Scientist: The target is a DUF1858 domain-containing protein from Lactobacillales: MLDNRINIDQPVYKMIQDHPEILDVLVELGFEPLANPTLLQSVGRVTSLRQGAKIINKPLASIIENLEWNGYQIITNQDLTE

The starting minibinder is: SLLSEEEKKEALKRLRKTKEFLKKVIKDNKEEMEEEGPENEEQEERRELLKMTEEDIRTVDIQIEMVKNQ

Where do they meet?

Colleague: At a largely helical patch. The binder's first helix sets F21 against target F31, P33, V43, I55 and I56, while its second lies along target L39, S42, V43, R45 and V46. All structures and binding effects here come from a prediction model, not from experiments.

Scientist: What does D to Q at binder position 56 do?

Colleague: It is predicted to impair binding severely. D56 touches target L39 and hydrogen-bonds to S42. With the longer, neutral glutamine, this variant has no reliable placement.

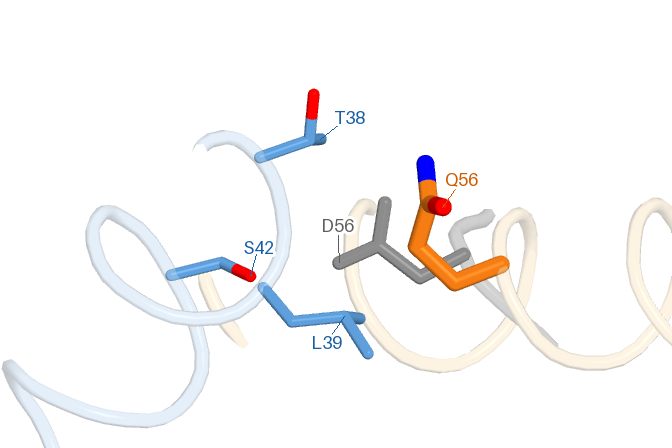
D to Q at 56 near target T38, L39 and S42, with the old side chain gray, the new orange and target residues blue. Each close-up shows one of several predicted models, with close polar atoms joined by dashes; the text follows the consensus of the predictions, so the two can differ.

Scientist: And F to Y at position 21?

Colleague: Far less likely to bind, by the model. F21 occupies a hydrophobic pocket that may not accommodate an added hydroxyl, and the pose becomes uncertain.

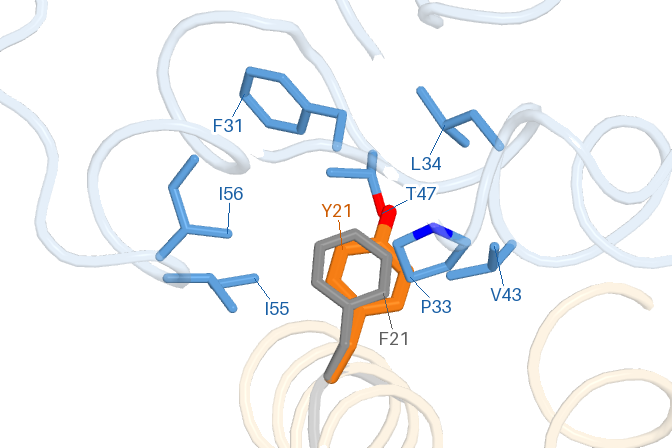
F to Y at 21, overlaid on the earlier pose, near target F31, V43 and I55.

Scientist: K to L at position 24, with L to I at 49?

Colleague: About level by the score. L24 still rests on target I55, and I49 adds S42 to its contacts with R45 and V46. Binder D28 gains a salt bridge to target K54, while binder K17 loses one to target E32.

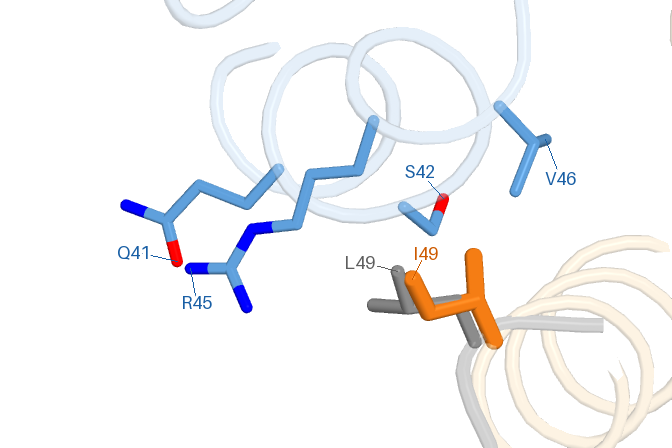
L to I at 49 beside target S42, R45 and V46.

Scientist: D to H at position 56?

Colleague: By the score, greatly inferior. A ring may fit poorly where aspartate meets target L39 and S42, but the pose is too uncertain to tell.

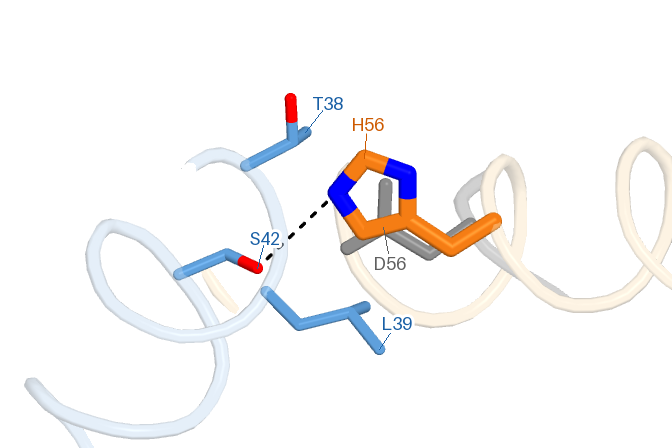
D to H at 56 near target L39 and S42.

Scientist: That histidine plus L to E at position 49?

Colleague: Much less likely to bind, by the model, with no dependable pose. Glutamate puts charge where leucine covers target R45 and V46, but histidine alone does comparable damage.

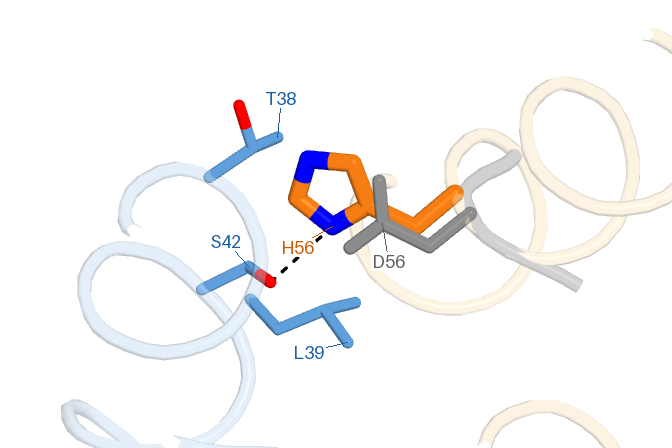
D to H at 56 near target T38, L39 and S42.

Scientist: R to F at position 46?

Colleague: This is predicted to impair binding sharply, leaving the placement unresolved. Binder R46 only grazes target V46, so its contacts don't explain the loss.

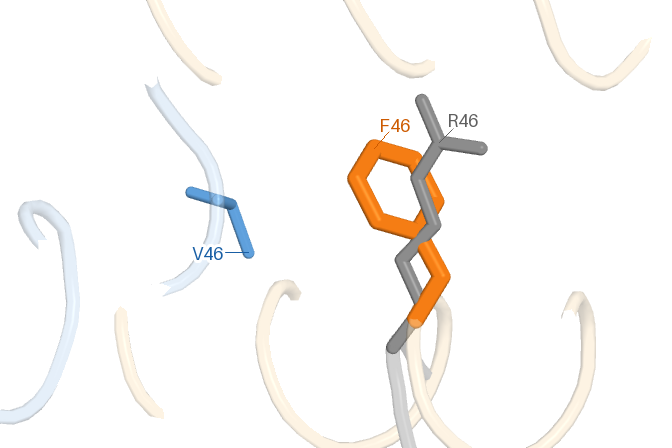
R to F at 46 beside target V46.

Scientist: L to M at position 50?

Colleague: Far inferior by the score, with no trustworthy pose. The substitution is conservative and L50 merely brushes target V46, so the cause is unclear.

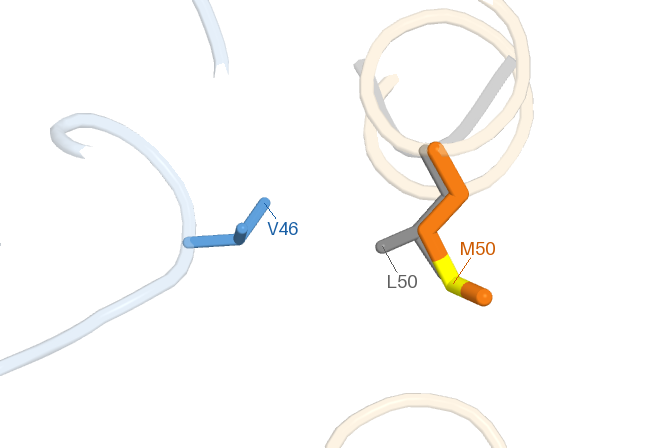
L to M at 50 beside target V46.

Scientist: T to F at position 18?

Colleague: By the model, binding is far less likely. T18 touches target P33; phenylalanine also reaches L39, V43 and I55, but in a different pose. Its bulk may displace the original arrangement.

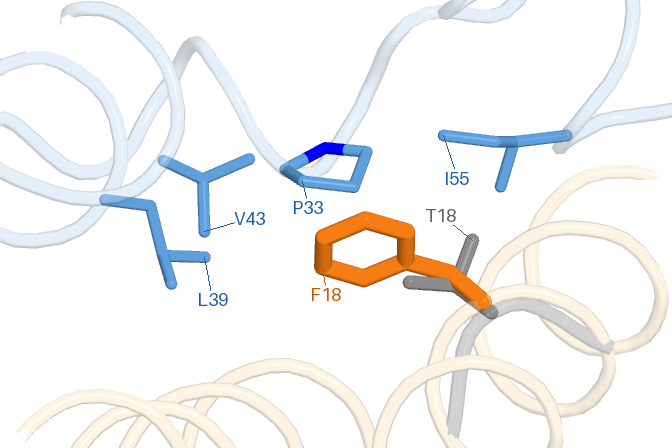
T to F at 18 near target P33, L39, V43 and I55, with the old binder overlaid on the new pose.

Scientist: E to Q at position 32?

Colleague: Predicted binding is essentially unchanged. Both side chains skim target Q51, so the charge seems unimportant here.

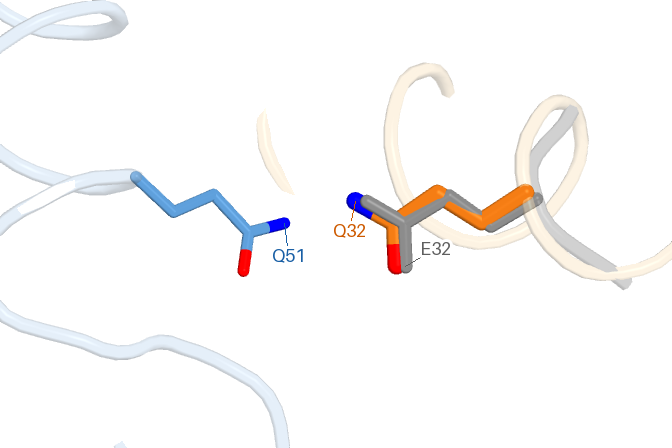
E to Q at 32 beside target Q51.

Scientist: N to E at position 29?

Colleague: It is predicted to impair binding heavily, and no convincing pose emerges. N29 lies against target V46 and hydrogen-bonds to its backbone. Glutamate is longer and cannot donate a hydrogen bond, which may matter.

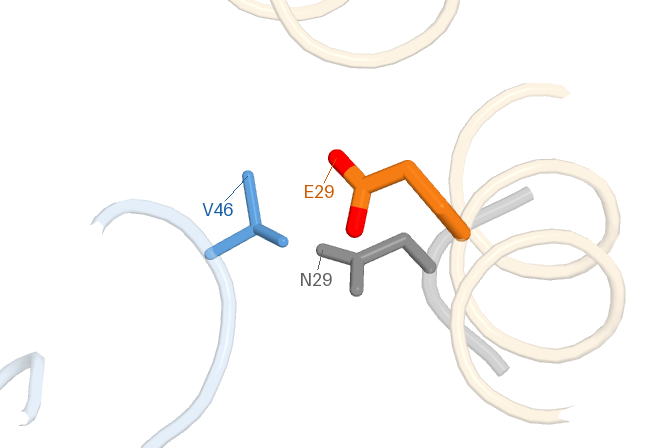
N to E at 29 beside target V46.

Scientist: R to L at position 46, with L to V at 49?

Colleague: The pair is far inferior by the score. L46 meets target V46, V49 adds S42, and binder E45 pairs with target R45. However, the first helix loses N29's backbone bond, F21's contact with target V43 and V25's with I55, perhaps outweighing those gains.

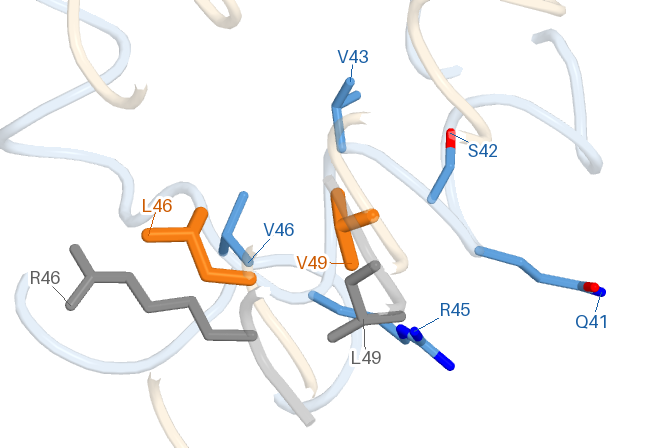
R to L at 46 and L to V at 49 near target S42, R45 and V46.

Scientist: F to W at position 21, with K to Y at 24?

Colleague: Much less likely to bind, by the model, and without a credible pose. Tryptophan may overfill the F21 pocket, though tyrosine replacing lysine against target I55 could also contribute.

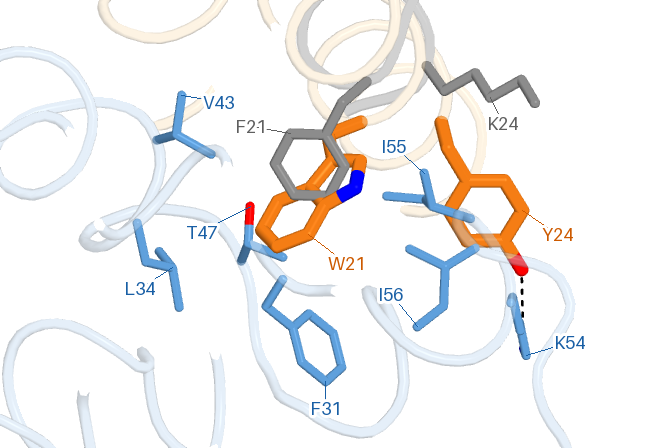
F to W at 21 and K to Y at 24 near target F31, V43 and I55.

Scientist: D to V at position 28?

Colleague: This is predicted to improve binding, and becomes the parent sequence. Aspartate hardly reaches target I55, whereas valine nestles against Q51, which binder N29 and E32 now engage too. Removing charge may let this edge settle, despite the loss of K17's salt bridge and of L22 and T53 packing against target V43.

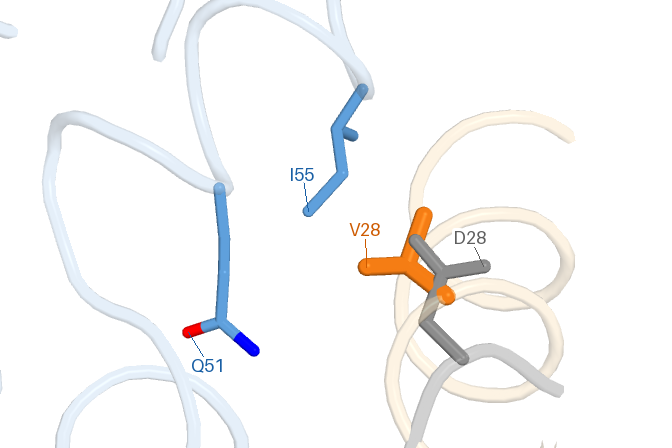
D to V at 28 near target Q51 and I55.

Scientist: On that parent, E to P at position 5, with D to Q at 56?

Colleague: Inferior by the score. Position 5 makes no lasting target contact either way. Q56 keeps target L39 but lacks the S42 hydrogen bond; V28 gains target I55, while F21 loses V43. Proline could also disturb the helix, so neither substitution takes sole blame.

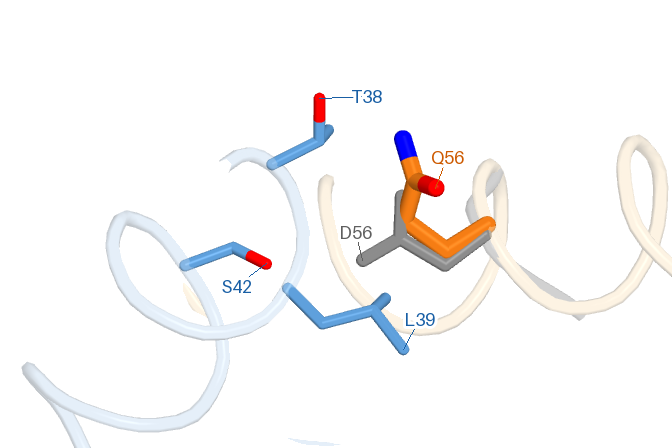
D to Q at 56 near target L39 and S42.

Scientist: V to L at position 25, with N to W at 29?

Colleague: Together they are predicted to impair binding. W29 keeps the backbone bond to target V46 and trades the Q51 hydrogen bond for packing. Despite gains elsewhere, positions 25 and 21 lose target V43, and L22 loses L39. The added bulk may pry the core apart.

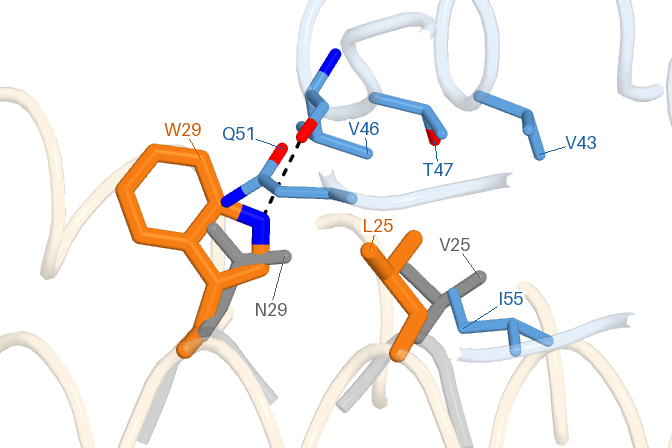
V to L at 25 and N to W at 29 near target V43, V46 and Q51.

Scientist: N to D at position 29, with T to I at 53?

Colleague: About as likely to bind as the parent, by the model. Isoleucine presses against target S42 and V43, which threonine only grazes, but D29 gives up the hydrogen bonds to V46 and Q51. The effects may cancel.

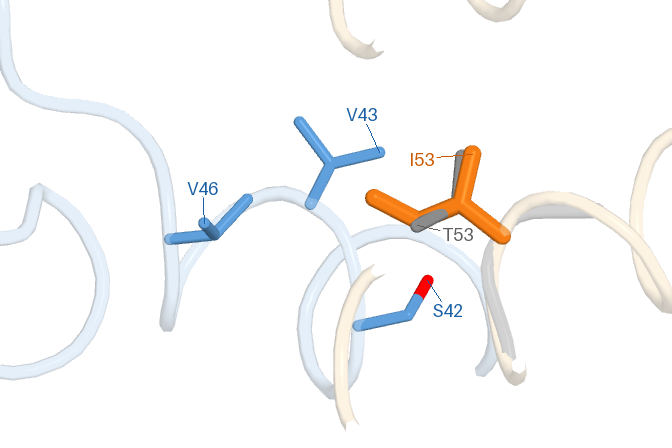
T to I at 53 near target S42, V43 and V46.

Scientist: K to R at position 24?

Colleague: The score hardly moves. Arginine keeps the contact with target I55 and adds backbone hydrogen bonds to K54 and I55, evidently for little benefit at this rim.

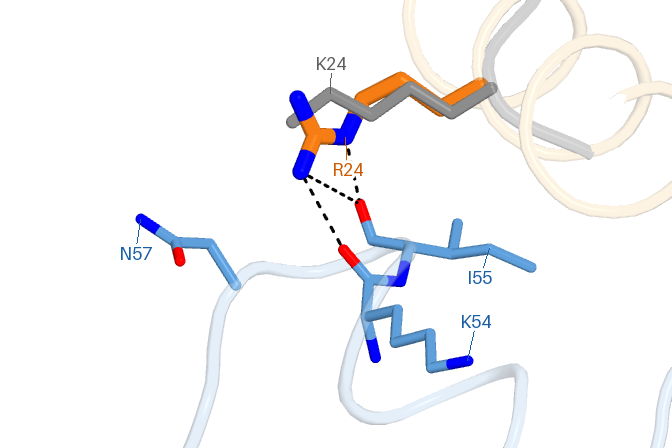
K to R at 24 near target K54, I55 and N57.

Scientist: T to I at position 53, with D to Q at 56?

Colleague: Superior by the score, so both enter the parent sequence. I53 fills in against target S42 and V43, while Q56 holds both L39 and the S42 hydrogen bond. Binder V28 also reaches target I55. Given glutamine's earlier results, isoleucine may help seat it, but neither is isolated on this parent.

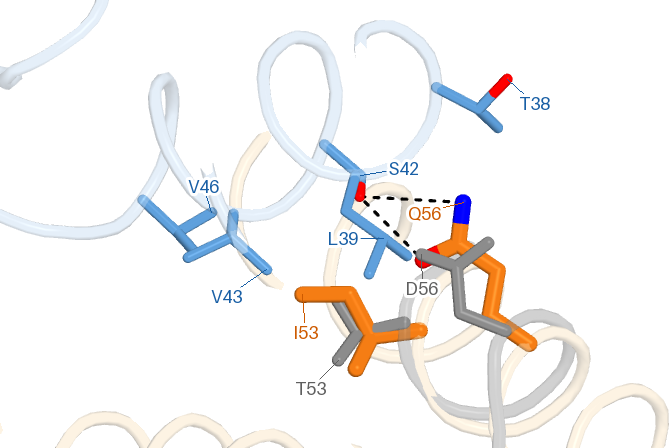
T to I at 53 and D to Q at 56 near target L39, S42 and V43.

Scientist: K to R at position 24, with E to K at 45?

Colleague: Predicted binding stays about the same, so the parent stands. R24 retains lysine's packing and backbone bond with target I55 but drops the bond to N57. Position 45 has no persistent target contact with either charge.

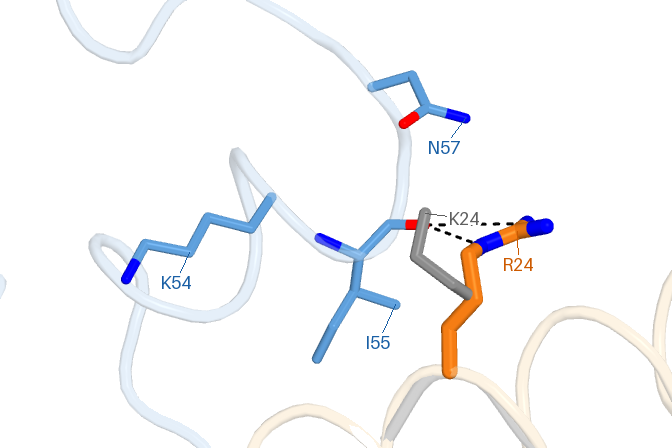
K to R at 24 near target I55 and N57.

Scientist: Which design comes out best?

Colleague: The one carrying V28, I53 and Q56, with a confidently modelled interface and better predicted binding than the start: SLLSEEEKKEALKRLRKTKEFLKKVIKVNKEEMEEEGPENEEQEERRELLKMIEEQIRTVDIQIEMVKNQ

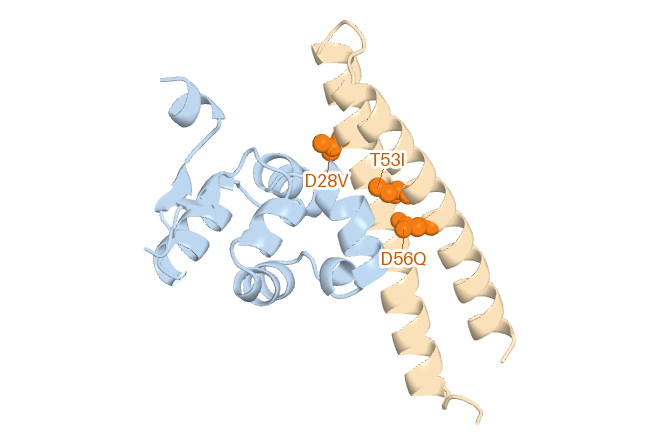
The final complex, target pale blue and binder pale orange, with side chains that differ from the start as orange spheres.

Scientist: So what does this target want?

Colleague: The predictions favor a snug hydrophobic core, with binder F21 in the pocket of target F31, P33, V43, I55 and I56, flanked by L22 and V25. They favor valine over aspartate at 28, near target Q51 and I55, and a hydrogen-bond donor such as N29 facing the V46 backbone. On the second helix, they favor a branched hydrophobic residue at 49 against target V46, and I53 together with Q56 over S42.

Binder positions 24 and 32 look more tolerant. The predictions argue against larger rings at 21, phenylalanine at 18, glutamate at 29, histidine at 56, glutamine at 56 without I53, and the replacements tried for R46 and L50. Extra contacts appear to be worth little when the core loosens around target V43.